# Substitutions in an antibody Fv against a Methanomicrobia HTH protein

The target is an HTH domain-containing protein from Methanomicrobia, possibly a single domain of it.

Target sequence: MDILKKIFGKNSIHLKVILLFYNNNGYFNNITGLANTLNVSHVTVRKVITDLVDAGILREIDIGKSTVIKANENSPYAKALFDFISTVKSIKESKSIEEIIEKRSKETYRRMGYKV

Starting Fv, heavy chain (HC) and light chain (LC), each numbered sequentially: VH: EVKLHQSGAELVNPGASVKISCKAPGYTFIAESIEWVKQRPGHGLEWIGEIIPEYGVTNYNEKFKDKATFTADTSSNTAYMQLSSLTSDDSAVYYCAKSVNGYWGQGTTVTVSS VL: DIELTQSPSSMYASLGERVTITCKASQDINLFLNWFQQKPGKSPKTLIYHASILKDGVPSRFSGSGSGQDYSLIISSLEFEDMGIYYCLQYYRSPFTFGGGTKLELK

The predicted pose of the binder on its target:
């Protein structure tokens, strides 16, 4: 989205990571998969993930052979960030926030958990 | 006013296994965890671990990794915790919760006979 | 593991008093701390999440504050129904850990 690139910088790896988690239902398998998807070095992705985990936007889960990375459902910061992205898409696409979230997930209008 | 519903009390023999269910309706924009918590008299609350049912991903407290096994059935919105090789130390009330911020189940009392 | 130390372990208070319960973390937990109330024979009830956000349906006499390693639960004017045990929980890093609890009794 062009407006987000103008706000945060068009080459922001942090923004690219956040948007990938937004578009992938807040889930990514591991660092290597993320690095390949973004076409950036493993070192670069590790630095960005560390920042986002320390900020509480993402959380890491060690499953033995690898580390799963997901959006942090326990973080009001993560909720606010993803709600902001949904709001920007709503404005750009001339759709309600409900329509944007429903398009991504059938859970958007739920009265339980994350409310918009 | 979402309430998680857990299976009923269990009286079991030492060395046996028990499986506790937790019905947790609804899905959210960000996939939520089901948290499992142990409470023994005089020992407060202990976090056993969590499962993210949408992904089948589990995260165990190291203290419980050889004791507890989490599964989930997303079609029925039900999470399960199996406790194995039961001893008297496993006699407790076990809770589930939908994320750490959400509602709790009513608790399931497990009593391991002597 | 991040250790949470609650103080006091128990206390007596009178109706209408301001009650403060503290929770100290062994390291910075960046506001990822919840407060729970448990009455005898009942499940824990979430009161406050993310250090200061009041859960829907919880009376406004409850509030939370703090940052870094030091957090407090405050009851502005104690009511009879507030008797029970209060727990804090950190969820900044795995494993998630609870405080030892604070038993609140009527004076």
């Amino acid at each position: 989205m062009d407006i987000l690139k103008k706000i945060f910088g068009k080459n922001s790896i942090h923004l690219k990571v956040i948007l990938l988690f937004y578009n992938n239902n807040g889930y990514f398998n591991n660092i290597t998969g993320l690095a390949n998807t973004l076409n950036v070095s493993h070192v670069t992705v590790r630095k960005v993930i560390t920042d986002l985990v320390d900020a509480g936007i993402l959380r890491e889960i060690d499953i033995g052979k690898s580390t799963v990375i997901k959006a942090n459902e326990n973080s009001p910061y993560a909720k606010a960030l993803f709600d902001f992205i949904s709001t920007v898409k709503s404005i750009k696409e001339s759709k309600s926030i409900e329509e944007i979230i429903e398009k991504r997930s059938k859970e958007t209008y739920r009265r339980m958990g994350y409310k918009v | 006013e979402v309430k998680l519903h857990q299976s009923g009390a269990e009286l079991v023999n030492p060395g046996a296994s028990v499986k506790i269910s937790c019905k947790a309706p609804g899905y959210t924009f960000i996939a939520e965890s089901i948290e499992w918590v142990k409470q023994r008299p005089g020992h407060g609350l202990e976090w056993i671990g969590e499962i993210i049912p949408e992904y089948g991903v589990t995260n165990y407290n190291e203290k419980f990794k050889d004791k507890a096994t989490f599964t989930a059935d997303t079609s029925s919105n039900t999470a399960y915790m199996q406790l194995s090789s039961l001893t008297s130390d496993d006699s407790a009330v076990y809770y589930c919760a939908k994320s750490v911020n959400g509602y709790w189940g009513q608790g399931t009392t497990v009593t391991v006979s002597s | 593991d991040i250790e949470l130390t609650q103080s006091p372990s128990s206390m007596y208070a009178s109706l209408g008093e301001r009650v403060t319960i503290t929770c100290k973390a062994s390291q910075d937990i960046n506001l990822f701390l919840n407060w729970f109330q448990q009455k005898p024979g009942k499940s824990p009830k979430t009161l406050i999440y993310h250090a200061s956000i009041l859960k829907d349906g919880v009376p406004s006499r409850f509030s939370g504050s703090g940052s870094g390693q030091d957090y407090s639960l405050i009851i502005s004017s104690l009511e009879f129904e507030d008797m029970g045990i209060y727990y804090c929980l950190q969820y900044y890093r795995s494993p998630f850990t609870f405080g030892g609890g604070t038993k609140l009794e009527l004076k």

All structures and binding effects here are inferred by computation, not observed in experiments.

## HC CDR1 and CDR2

The first mutant changes HC Glu54 to Gln, at a CDR2 position with no steady target contact. The prediction is that it will lose much of the affinity of the starting design, which remains the template. No reliable binding mode emerges. Gln keeps the shape of Glu and drops its charge, so charge may matter here, though the contacts offer no explanation.

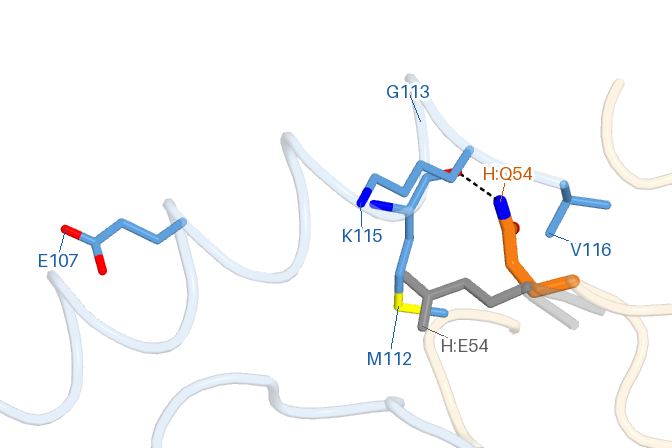
HC Glu54 to Gln near target Glu107, Met112 and Lys115, with the old side chain gray, the new one orange and target residues blue. Here and below, any dashes link polar atoms that lie close in one sampled model; a bond that most other predictions lack is treated as absent in the text.

HC Gly26 to Asp adds a side chain at a CDR1 position that also lacks steady contacts. This mutant's predicted affinity sinks below the template's, and its placement on the target is uncertain. Glycine allows backbone angles that other residues resist, which the loop may need.

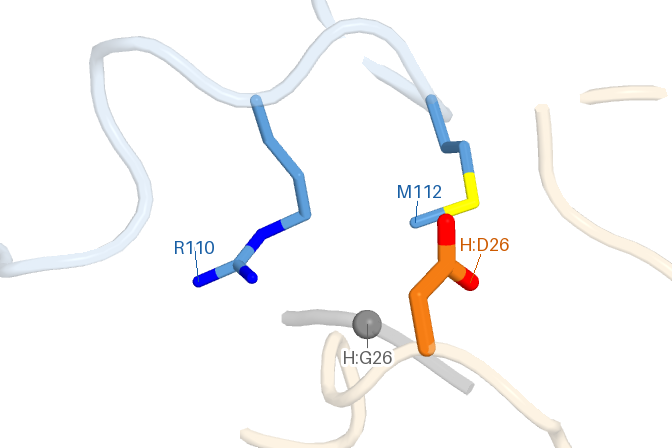
HC Gly26 to Asp, laid onto the template's pose, with target Arg110 and Met112.

The next mutant pairs HC Gly26 to Ser with HC Glu32 to Met. Of the old residues only Glu32 touches the target, lying against its Glu73. As long as both substitutions are included, the binder is expected to underperform the template badly. The complex cannot be modelled with confidence, and the cause could be either change or both.

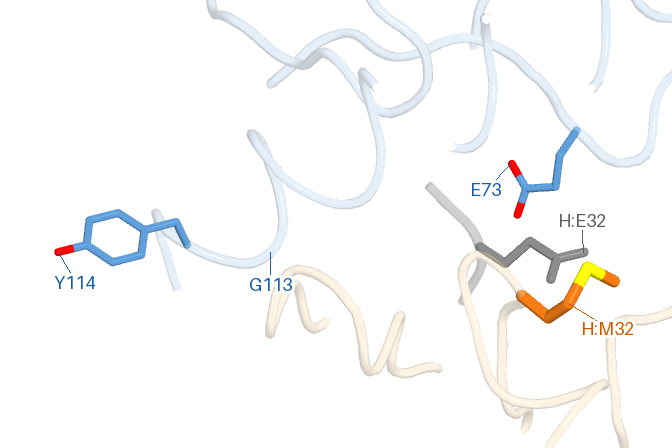
HC Glu32 to Met, with target Glu73, Gly113 and Tyr114.

HC Ile52 to Val trims one carbon from a CDR2 side chain that rests on target Lys70. Against the target, the mutant is predicted to perform worse than the template. It has no dependable pose. Valine may be too short to cover the nonpolar stem of the lysine.

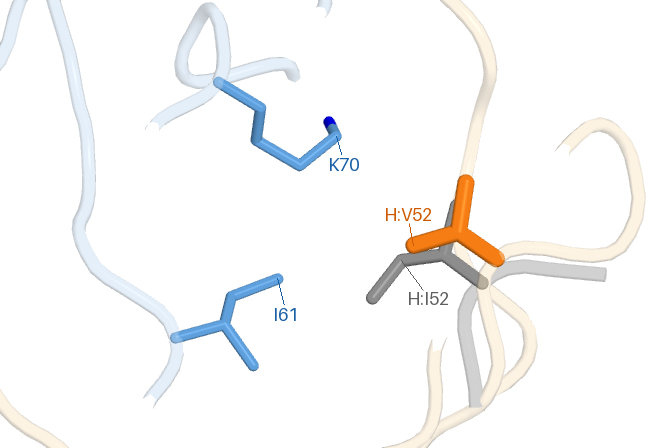
HC Ile52 to Val, with target Ile61 and Lys70.

HC Tyr27 to Arg comes together with HC Ile30 to Phe. Tyr27 has no steady partner, while Ile30 sits against target Ala71, Glu73 and Phe82. For this pair, the prediction is tighter binding, and the mutant becomes the template.

HC Arg27 lies against target Tyr109 and hydrogen-bonds to it. HC Phe30 keeps target Ala71 and Phe82, leaves Glu73, and reaches Asn25, Gly26 and Arg104. The pose shifts: HC Tyr55 meets target Met112 but gives up Lys70 and its bond to the Asn25 backbone, and HC Glu32 comes off target Glu73. The broad ring plausibly fills this partly nonpolar patch better, but the new arginine could equally account for the gain.

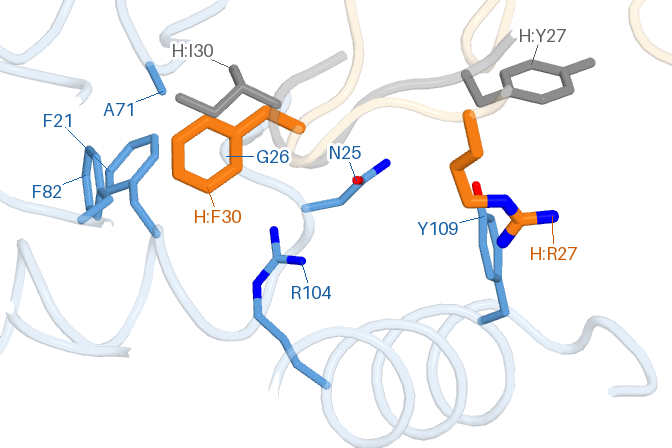
HC Tyr27 to Arg and HC Ile30 to Phe, with target Asn25, Gly26, Ala71, Phe82, Arg104 and Tyr109.

## Around target Arg59

HC Ser33 to Asn enlarges a residue that hydrogen-bonds to target Arg59 in the current template. Under this substitution, predicted affinity goes down sharply. No convincing pose is found. Asparagine can also form hydrogen bonds, so the trouble may be its greater bulk or the placement of its polar atoms.

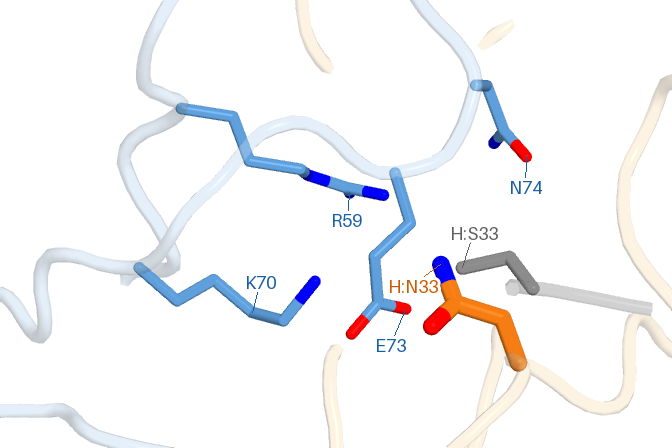
HC Ser33 to Asn, with target Arg59, Lys70, Glu73 and Asn74.

HC Glu50 to Pro replaces the residue that forms a salt bridge with target Arg59. The mutant is expected to lose a great deal of affinity, and its binding mode is unresolved. Proline cannot pair with the arginine and may also distort the strand leading into CDR2, so charge need not be the whole reason.

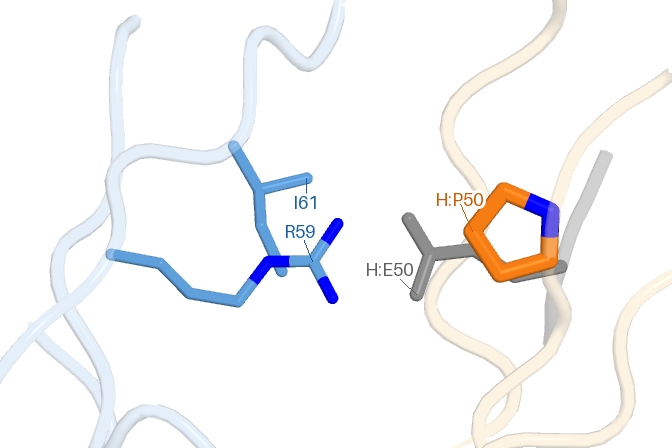
HC Glu50 to Pro, with target Arg59 and Ile61.

## LC CDR3 and CDR1

LC Phe96 to Leu removes a CDR3 ring that leans on target Arg59. The mutant's computed affinity falls below the template's. Leu96 makes no steady target contact, and HC Tyr55 trades target Met112 for Gly26. An aromatic face suits the flat, positive end of arginine, an interaction that leucine probably cannot replace.

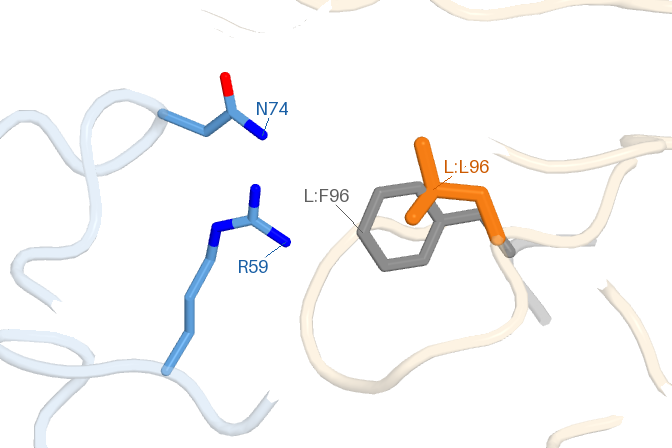
LC Phe96 to Leu, with target Arg59 and Asn74.

LC Leu31 to Asn makes a CDR1 position polar where the leucine has no steady target contact. With Asn31 included, the binder is predicted to outbind the template, and the substitution is carried forward. The asparagine has no steady partner either, so contacts do not explain the gain. An indirect effect on the loop is possible, since its neighbors LC Asn30 and Phe32 touch the target in the starting design.

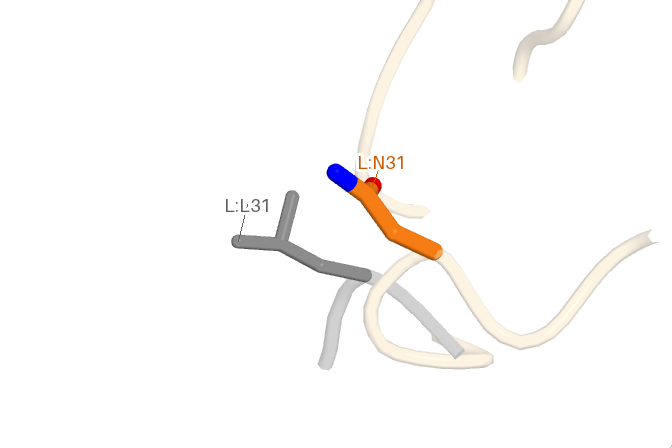
LC Leu31 to Asn, with no target residue close enough to be drawn.

## HC CDR1 and its neighboring loops

HC Ser33 to Gly removes the side chain from a residue that now hydrogen-bonds to target Arg59 and, through its backbone, to target Glu73. In the prediction, this mutant performs far worse than the template. Its pose is undetermined. Since both a larger residue and a smaller one fare badly, the site seems to call for serine's compact hydroxyl.

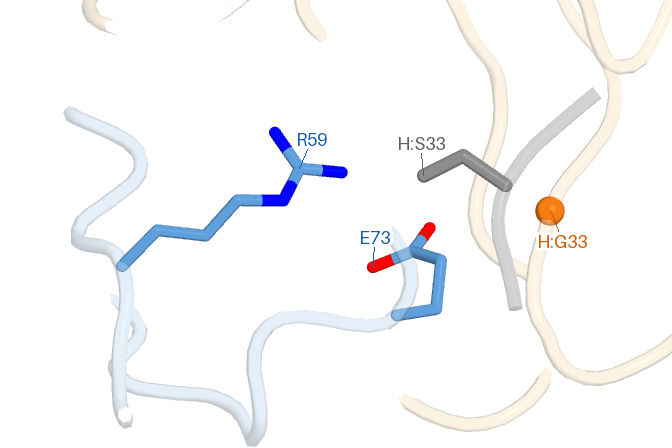
HC Ser33 to Gly, laid onto the template's pose, with target Arg59 and Glu73.

HC Phe30 to Met is combined with HC Ser99 to Gly. Phe30 nestles among target Tyr22, Asn25, Gly26, Ala71, Phe82 and Arg104, while Ser99, in CDR3, hydrogen-bonds to target Asn74. For this combination, modelled binding is much looser. No trustworthy pose results. A flexible chain replaces a flat ring and a hydroxyl disappears, and this mutant cannot separate the two effects.

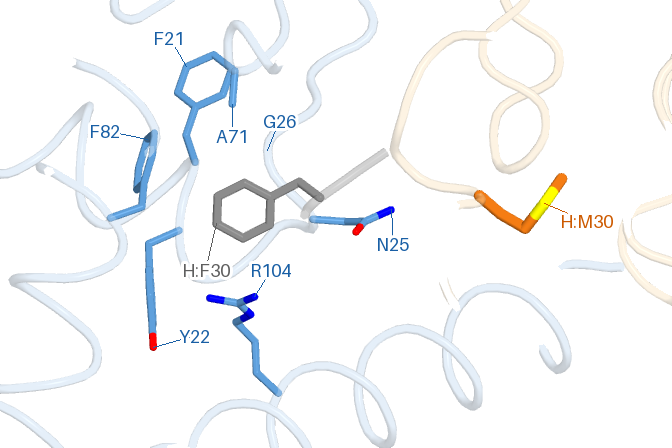
HC Phe30 to Met, laid onto the template's pose, with target Tyr22, Asn25, Ala71, Phe82 and Arg104.

Another pair is HC Phe30 to Lys with HC Glu54 to Gly. Phe30 occupies the same patch, and Glu54 in this template hydrogen-bonds to target Asn25. Under these substitutions, expected affinity goes down steeply. The binder finds no clear placement. Lysine would bring positive charge close to target Arg104, and glycine cannot make the side-chain bond to Asn25, so either could contribute.

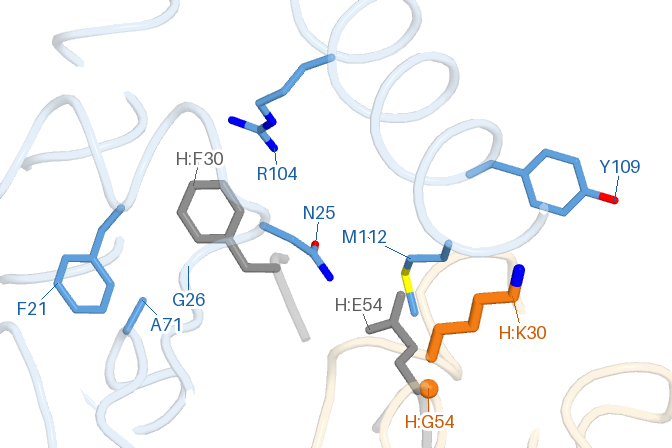
HC Phe30 to Lys and HC Glu54 to Gly, laid onto the template's pose, with target Asn25, Ala71, Arg104 and Tyr109.

HC Ala31 to Val adds bulk to a residue whose backbone hydrogen-bonds to target Lys70 and to the backbone of target Asn25. The model suggests this mutant will lose affinity. Val31 keeps the backbone bond to Asn25 and presses against target Asn25 and Tyr27, but the Lys70 bond disappears, as does the bond from HC Glu54 to Asn25. The branched side chain probably crowds a close polar fit, and its extra packing does not make up the loss.

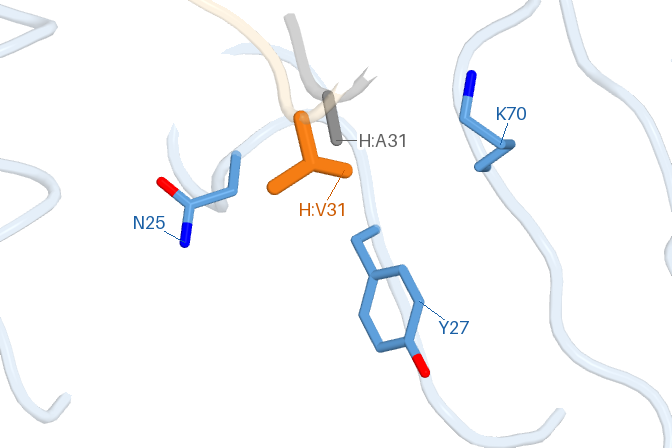
HC Ala31 to Val, with target Asn25, Tyr27 and Lys70.

## Around target Asn74

HC Ser99 to Asp puts a carboxylate in place of the hydroxyl that bonds to target Asn74. Predicted affinity sinks far below the template's, and no firm pose is obtained. Aspartate is larger, charged and unable to donate a side-chain hydrogen bond, any of which might spoil the fit.

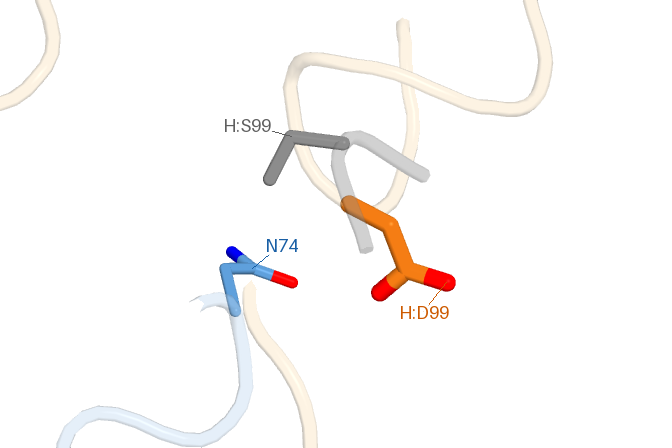
HC Ser99 to Asp, with target Asn74.

HC Ser99 to Gly, this time alone, deletes that same hydroxyl. As long as Gly99 is included, the binder is expected to trail the template by a wide margin. The pose is again uncertain. Crowding cannot explain this result, which points to the bond with target Asn74 itself. This substitution is also enough to account for the earlier result with HC Met30, leaving the methionine's own effect unknown.

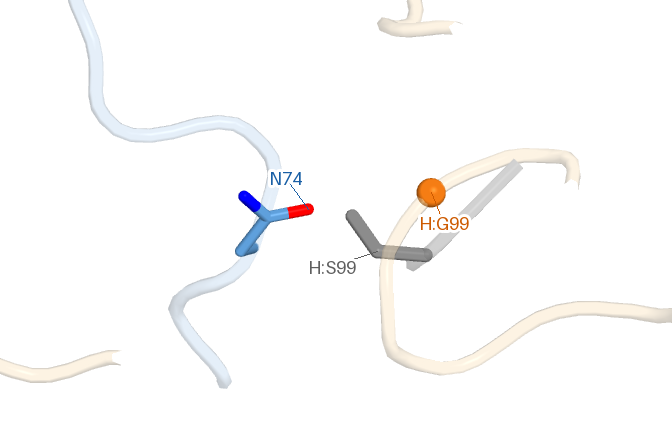
HC Ser99 to Gly, with target Asn74.

HC Ser99 to Glu is paired with LC Ile53 to Val, changing the partners of target Asn74 and Pro76, respectively. The mutant is computed to perform much worse than the template. It yields no reliable complex. Losing the serine hydroxyl is a likely cause, given the other substitutions at this position, but the shorter LC side chain may contribute too.

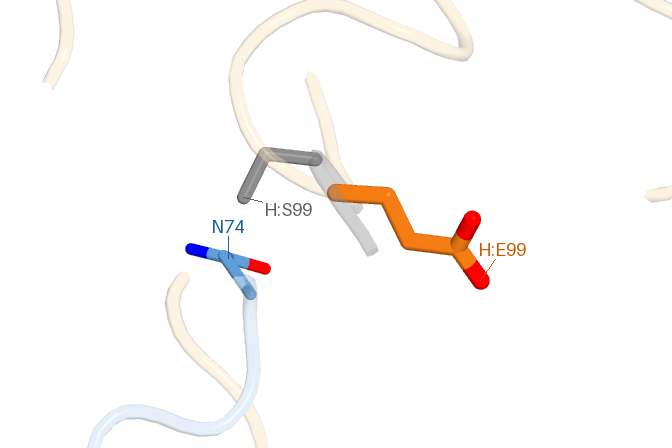
HC Ser99 to Glu, with target Asn74.

LC Tyr91 to Asn replaces a CDR3 ring lying against target Asn74 with a small amide. Here the prediction is tighter binding, and this mutant takes over as the template. Asn91 still touches target Asn74, and LC Phe32 now reaches it as well, although the salt bridge from LC Arg93 to target Asp54 is lost. The smaller polar residue may let the LC settle more snugly around Asn74.

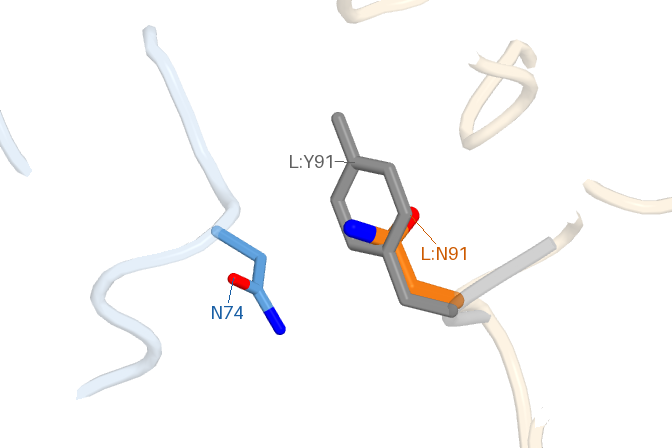
LC Tyr91 to Asn, with target Asn74.

## HC CDR2 near target Asn25

HC Glu54 to Gln is tested again, now in a template where the glutamate hydrogen-bonds to target Asn25 and Tyr109. Under this substitution, predicted affinity drops heavily, and the template is retained. No pose can be assigned with confidence. A carboxylate accepts hydrogen bonds more strongly than an amide, but the same change was costly when Glu54 had no steady contacts. The negative charge itself is the likelier common factor.

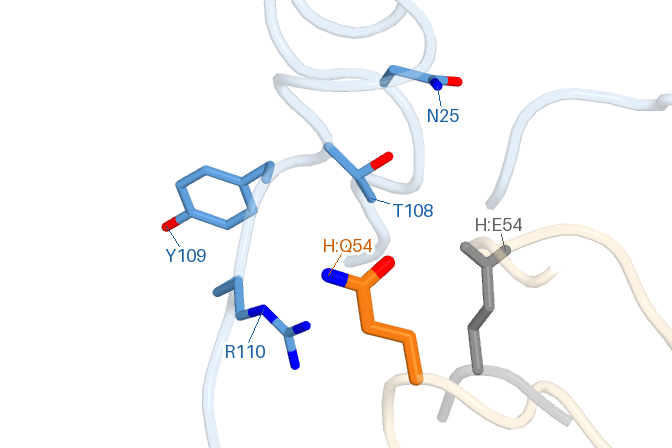
HC Glu54 to Gln, with target Asn25, Thr108, Tyr109 and Arg110.

## The resulting interface

The best design overall carries HC Tyr27 to Arg, HC Ile30 to Phe, LC Leu31 to Asn and LC Tyr91 to Asn. It is predicted to bind far better than the starting Fv, with a confidently modelled interface.

Its sequences: VH: EVKLHQSGAELVNPGASVKISCKAPGRTFFAESIEWVKQRPGHGLEWIGEIIPEYGVTNYNEKFKDKATFTADTSSNTAYMQLSSLTSDDSAVYYCAKSVNGYWGQGTTVTVSS VL: DIELTQSPSSMYASLGERVTITCKASQDINNFLNWFQQKPGKSPKTLIYHASILKDGVPSRFSGSGSGQDYSLIISSLEFEDMGIYYCLQNYRSPFTFGGGTKLELK

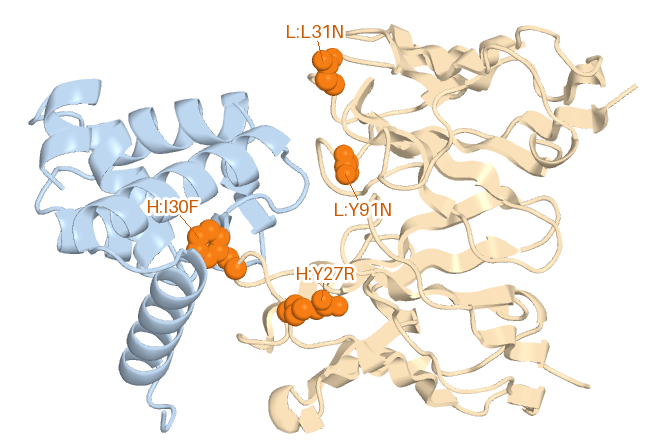
The whole final complex, with the target pale blue, the binder pale orange and side chains that differ from the start as orange spheres.

## What the target wants from a binder

The predictions favor nonpolar cover over target Ala71 and Phe82, supplied by HC Phe29 and Phe30. Phe30 is never tested apart from other substitutions, so its share of the gain is uncertain. It arrives with HC Arg27, whose contact with target Tyr109 does not persist in the best design.

The polar sites appear to demand an exact fit. The predictions favor serine at HC 33, by target Arg59 and Glu73, and at HC 99, by target Asn74. They also favor glutamate at HC 50 for target Arg59 and at HC 54 for target Asn25 and Tyr109. A small alanine at HC 31 preserves backbone bonds to target Asn25 and Lys70, while the longer isoleucine at HC 52 covers Lys70. On the LC, the preferences are an aromatic ring at 96, a small amide at 91 beside target Asn74 and, for reasons the contacts leave open, asparagine at 31.

The changes to avoid, on these predictions, are shrinking or enlarging either serine, removing either glutamate's charge, adding bulk at HC 31, trimming HC Ile52 or LC Phe96, and replacing HC Gly26.